User: A lone glutamine sits in a loop beside the helices of this site on a putative PIN-family toxin, part of a toxin-antitoxin system from Betaproteobacteria. What makes a nanobody suit this surface?

Target sequence: MRLVTDTNVVVSGLLWLGNPGRLLEAAALGQVTLYTSPALVAELSATLSTPKLSRPIVRSGLSLGDLLERYLDVAIVVQPVAVPRVVPGDADDDEVLACALAANADLIVSGDKHLLNLGAEHQGVRIVTPSEAVRLIDK

Starting nanobody: QVQLQESGGGLVQAGGSLRLSCAASGSIDSIYVWGWYRQAPGKQREFVAISIGDFTLQAGSVKGRFTISRDNAKNTVYLQMNSLEPEDTAVYYCNVTQGRRSYWGQGTQVTVSA

A model of the two together, with the target as the first chain:
């Protein structure tokens, strides 16, 4: 099963575990194949650098570089050819969609209403919440 | 627009070293992610290394042997390749991400003979 996650799911999985953490663990165990792109890695780096996350990152005992390495140890980098504008009002969601299409992903995992509002499926890729994704893995 | 020019490829024997360079020009403000990728004959292009802000990350297959670095004053990224093996033979591509766009160089051939 081939997955792409939005950045907030990755942040949650790296810092707080839960269902997002289960997805990263599943990728590390080879139960799923997780894909990313340079644009999504850049977005993750920028998000982890925000002041709101500085305290959780300090509590983790890990540097920003350590967190990025943990993600890239379990994710395969693909490079989309182009990033079409599909999601109104959210350019970062367009990067998620472009990555999913380039990877031929089965699922996009997101809690973001802009992605979820595209419906249960977009261009052959299902868009699900982290809890839905964990249920699919555990079946 | 960003223009990229790779250099430093060539033929080297196994165990040897090469240093690749990629110089960026044009509208280079806000380049945030610099990367190296490679494509071996009959294979898909694969990730080698990226530089994001102050951090560098390498693919597991090259970790400990390859080091990405950059010189912001020259708008240039480097790939230092040590302990080269025949399986490192590929065309190496520089990539940068700027906003919603990524840009590719033309590639430089690296050939590692046994």

Reply: All structures and binding outcomes here are computed, not measured. The starting nanobody has no reliable placement on the target. Numbering runs sequentially along each chain, without an antibody scheme.

User: What does R100G do in the binder's CDR3?

Reply: Predicted affinity falls, so the starting design stays. Glycine removes a long, positive side chain and loosens the backbone, but neither design is placed reliably enough for contacts to explain the loss.

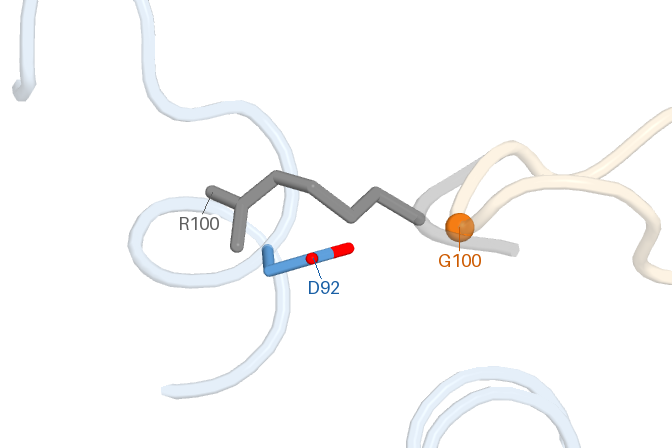
R100G near target Asp92, with the old binder laid onto the new pose, the old side chain gray, the new one orange and target residues blue. Here and below, any dashes link polar atoms that lie close in one sampled model; a bond that most other predictions lack is treated as absent in the text.

User: And I52A, in CDR2?

Reply: This design is inferior by the score and is set aside. Alanine offers less hydrophobic surface than isoleucine, though with both placements uncertain, no particular contact can be blamed.

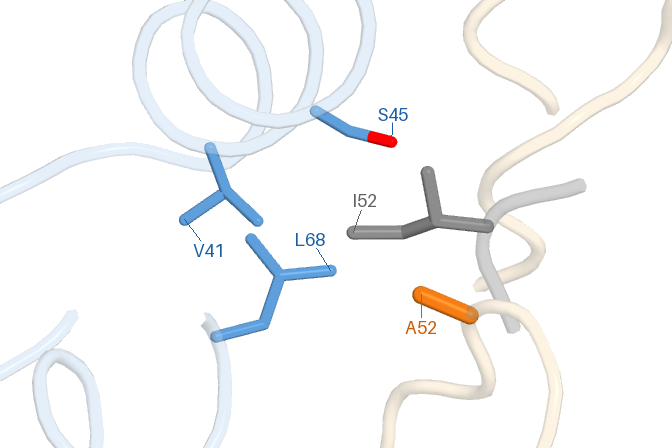
I52A with target Val41, Ser45 and Leu68.

User: What about Y32S+I50L+R100Y, one change in each CDR?

Reply: Predicted affinity rises, and all three changes carry forward. The nanobody now has a credible placement. Its Tyr100 rests against target Ala91 and Glu95, its Leu50 grazes target Val77, and its Ser32 has no consistent partner. Because the changes arrive together, this design cannot apportion the credit.

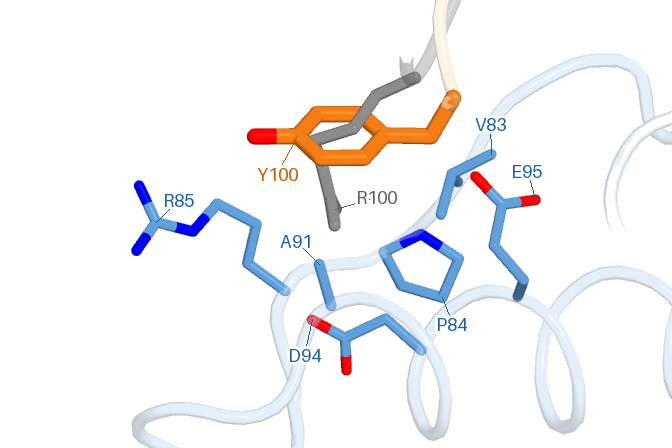
R100Y with target Val83, Pro84, Arg85, Ala91, Asp94 and Glu95.

User: How does adding D29T in CDR1 fare?

Reply: It is predicted to be harmful, so Asp29 stays. This binder residue makes no lasting contact with the target, yet with threonine the whole placement becomes uncertain. The contacts do not explain why.

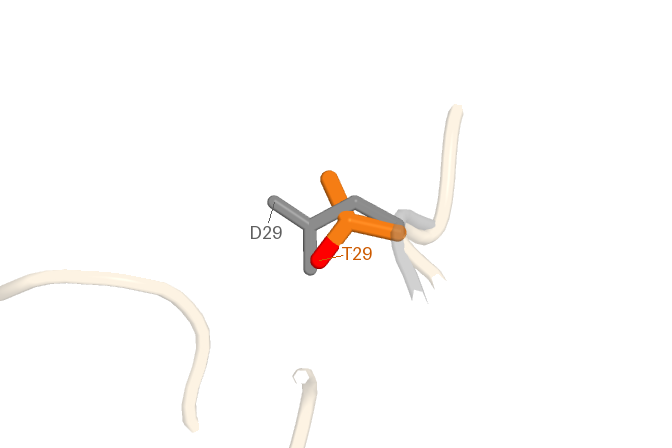
D29T, with no target residue close enough to draw.

User: What happens with Y100H?

Reply: The design is superior by the score and becomes the best so far. Binder His100 keeps the tyrosine's packing against target Ala91 and Glu95 and adds a hydrogen bond to Glu95. The smaller ring probably puts a nitrogen donor within reach of the carboxylate while still covering the patch.

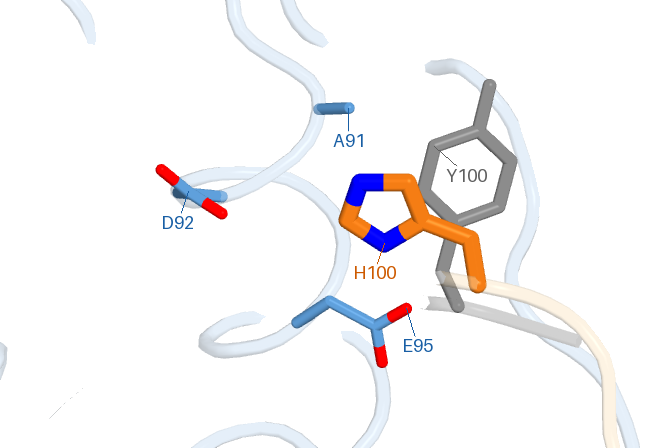
Y100H with target Ala91, Asp92 and Glu95.

User: And S102G, further along CDR3?

Reply: Predicted affinity falls, and serine is retained. Binder Ser102 hydrogen-bonds to target Gln79, the loop glutamine, whereas glycine has no hydroxyl and holds no steady contact. Binder Ile52 also loses its packing against target Ala42. Binder His100 gains a hydrogen bond to target Asp92, apparently too little to compensate.

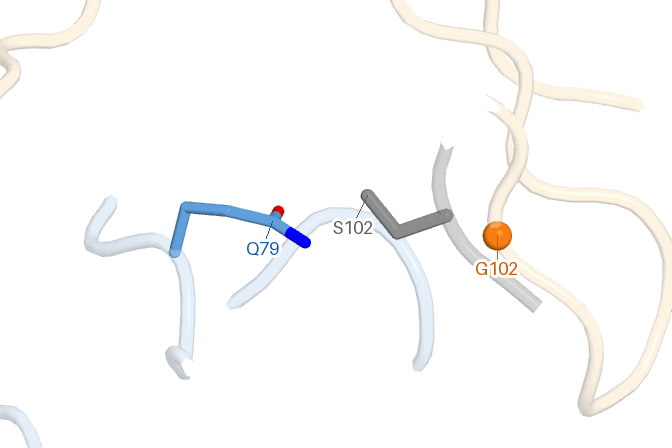
S102G with target Gln79.

User: What comes of L50P+F55W+T97N?

Reply: Predicted affinity falls steeply, and none of these changes is kept. In the best design so far, binder Leu50 brushes target Val77, binder Phe55 lies against target Gly65, Leu68, Glu69 and Leu72, and binder Thr97 meets target Pro38 and Ala39. With the changes, no dependable placement remains. Proline may distort the strand, tryptophan may crowd the helix, or asparagine may pack poorly, but their effects cannot be separated.

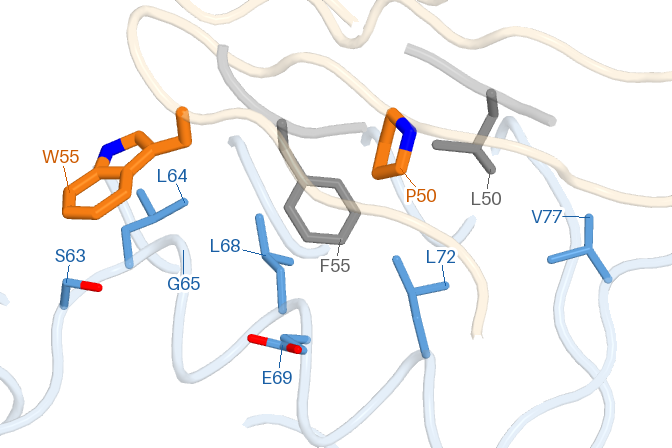
F55W and L50P with target residues including Gly65, Leu68, Glu69, Leu72 and Val77.

User: What about L50I alone, restoring the starting residue?

Reply: It is inferior by the score, so leucine stays. Binder Leu50 skims target Val77, while Ile50 instead skims target Val41 and Leu72. Such faint contacts explain little. Since the side chains are equal in size, the difference probably lies in shape: isoleucine branches right beside the backbone.

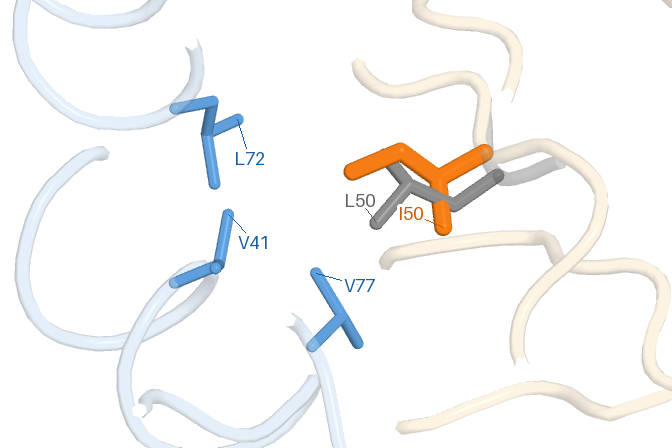
L50I with target Val41, Leu72 and Val77.

User: How does I52Y do?

Reply: It is predicted to be very harmful and is dropped. Binder Ile52 nestles against Val41, Ala42 and Ser45 on a target helix, and with tyrosine the nanobody has no trustworthy placement. A long, rigid ring is plausibly too bulky for that space.

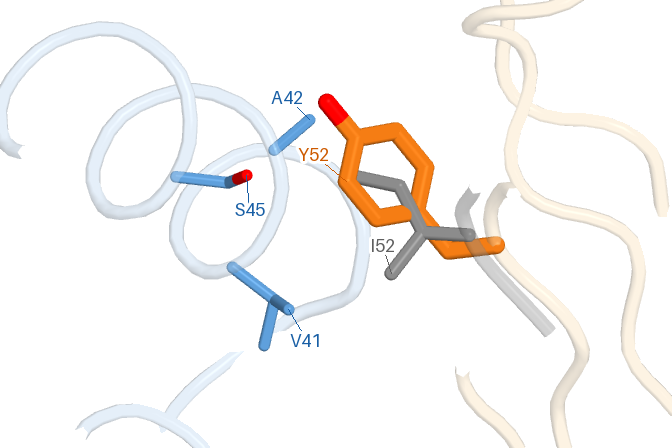
I52Y with target Val41, Ala42 and Ser45.

User: And I52L?

Reply: Predicted affinity rises, making this the best design so far. Binder Leu52 packs only against target Val41, giving up Ala42 and Ser45. Elsewhere, however, binder Asn95 and Thr97 gain hydrogen bonds to target Gln79. Moving the side chain's branch outward may let the nanobody settle so that CDR3 meets the glutamine's amide, which can both donate and accept hydrogen bonds.

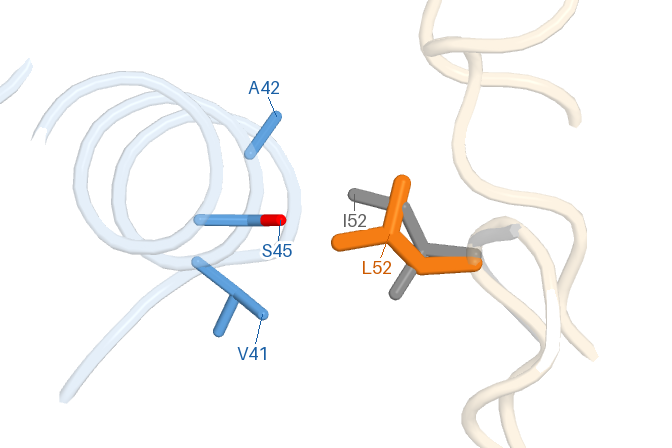
I52L with target Val41, Ala42 and Ser45.

User: What does F55D do in CDR2?

Reply: The design is far inferior by the score, so Phe55 remains. The binder's ring covers target Leu68, Glu69 and Leu72, while aspartate finds no stable partner. A short, negative side chain is probably a poor match for two leucines and a glutamate.

The nanobody also shifts. Its Tyr37 moves from target Gln79 to Val77, its Phe47 moves from target Val77 to Leu72, and its Val33 leaves target Pro38. A new hydrogen bond from binder Arg45 to target Gln79 does not rescue the design.

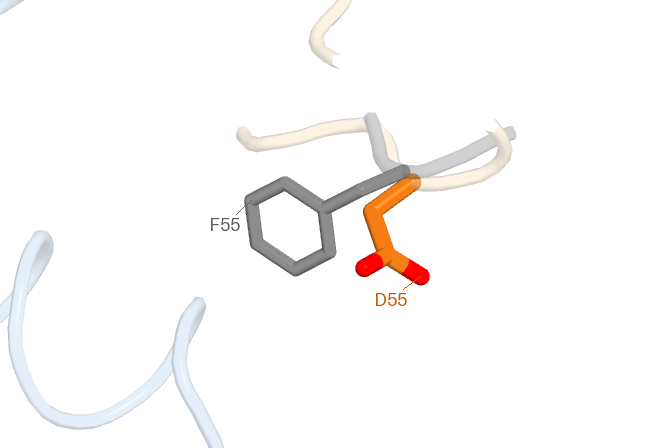
F55D, with the old binder laid onto the new pose and no target residue close enough to draw.

User: What about L52V?

Reply: Predicted affinity falls sharply, and leucine is kept. Where binder Leu52 sits against target Val41, the shorter valine only grazes Val41 and Ser45, and the hydrogen bond from binder Asn95 to target Gln79 disappears. Together with the alanine, isoleucine and tyrosine results, this suggests that the position needs leucine's reach and shape without a ring's bulk.

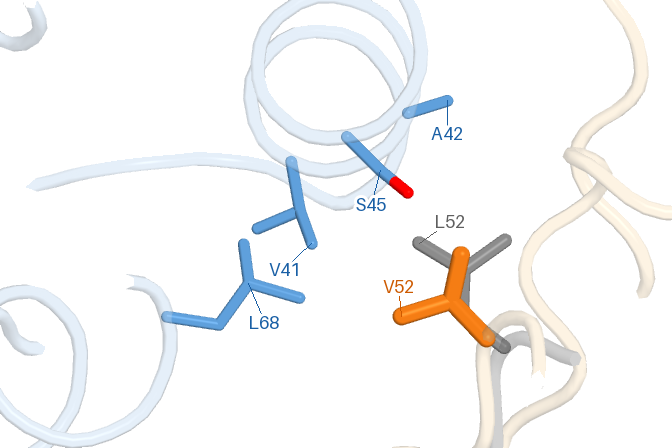
L52V with target Val41, Ala42, Ser45 and Leu68.

User: And L50V?

Reply: This change is predicted to be strongly harmful and is not carried forward. Binder Leu50 touches target Val77 only lightly, yet valine leaves the placement unresolved, an effect that contact hardly explains. Valine shares isoleucine's early branch and is shorter, so both shape and length may matter here.

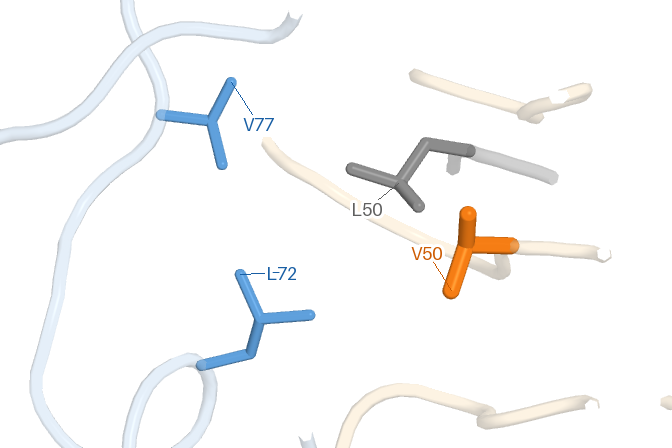
L50V with target Leu72 and Val77.

User: How does L57Y fare in CDR2?

Reply: It is predicted to be helpful and gives the best design so far. Binder Leu57 packs against target Leu72 alone. Tyr57 spreads over target Glu69, Leu72 and Asp73, hydrogen-bonding to the backbone of Leu72 and Asp73 and to the Asp73 side chain. Tyrosine seems to suit this partly greasy, partly acidic helix by pairing a broad ring with a hydroxyl.

Nearby, binder Leu50 now rests on target Leu72, binder Phe55 reaches target Gly65, and the binder's framework Lys63 forms a salt bridge with target Asp73.

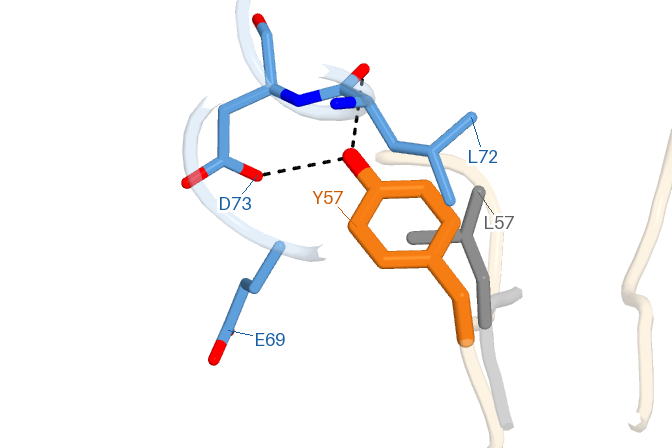
L57Y with target Glu69, Leu72 and Asp73.

User: What does D29T do on this background?

Reply: Predicted affinity is about unchanged, and Asp29 stays. Neither aspartate nor threonine at this binder position holds a contact with the target. The same change is predicted to be harmful in the earlier design, so the more developed interface may tolerate it better, though the contacts cannot establish that.

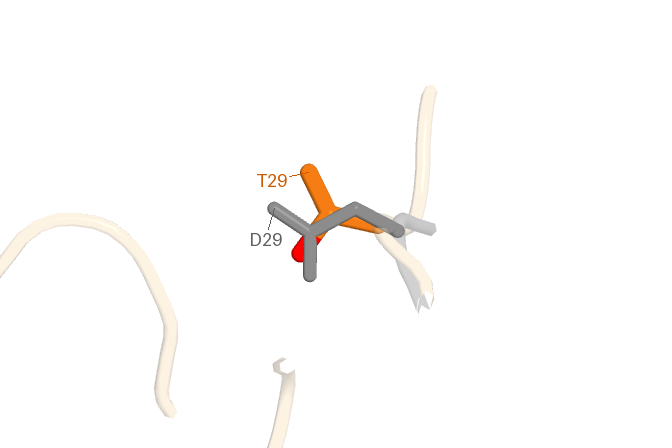
D29T, with no target residue near enough to show.

User: Which design comes out best overall?

Reply: The one carrying Y32S+I50L+I52L+L57Y+R100H relative to the start. It is far superior to the starting nanobody by the score, and its interface is predicted with confidence.

Final sequence: QVQLQESGGGLVQAGGSLRLSCAASGSIDSISVWGWYRQAPGKQREFVALSLGDFTYQAGSVKGRFTISRDNAKNTVYLQMNSLEPEDTAVYYCNVTQGHRSYWGQGTQVTVSA

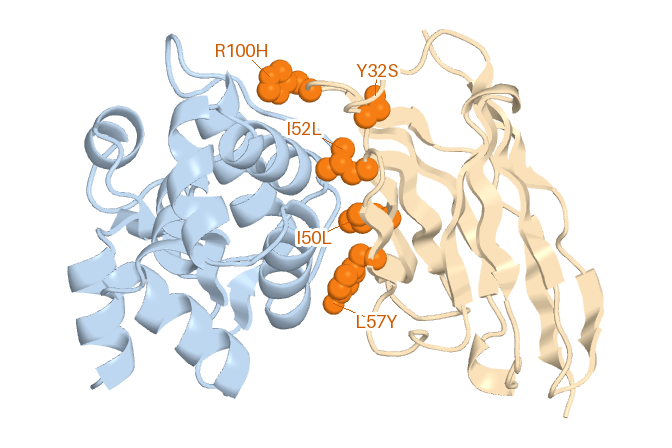
The whole final complex, with the target pale blue, the binder pale orange and side chains that differ from the start as orange spheres.

User: So what does this target want from a binder?

Reply: The predictions favor aromatic cover for the target helix running through Gly65 to Asp73. Binder Phe55 lies over its leucines, Tyr57 adds packing and hydrogen bonds, and Lys63 supplies a positive charge opposite target Asp73. Leucine is the preferred residue among those tried at binder positions 50 and 52, facing target Leu72 and Val41 respectively.

They also favor polar partners around target Gln79. Binder Asn95 and Thr97 hydrogen-bond to it, while framework Tyr37 and Trp104 pack against it. At binder position 100, histidine offers a compact ring that can hydrogen-bond to target Glu95. Binder Val33 and Phe47 add hydrophobic contact with target Pro38 and Val77 respectively, although neither is varied.

The predictions argue against aspartate at binder position 55, isoleucine or valine at 50, a short side chain or bulky ring at 52, and glycine at 100 or 102. Even swaps between similar hydrophobic residues deserve care, because they can alter modelled hydrogen bonds elsewhere in the interface.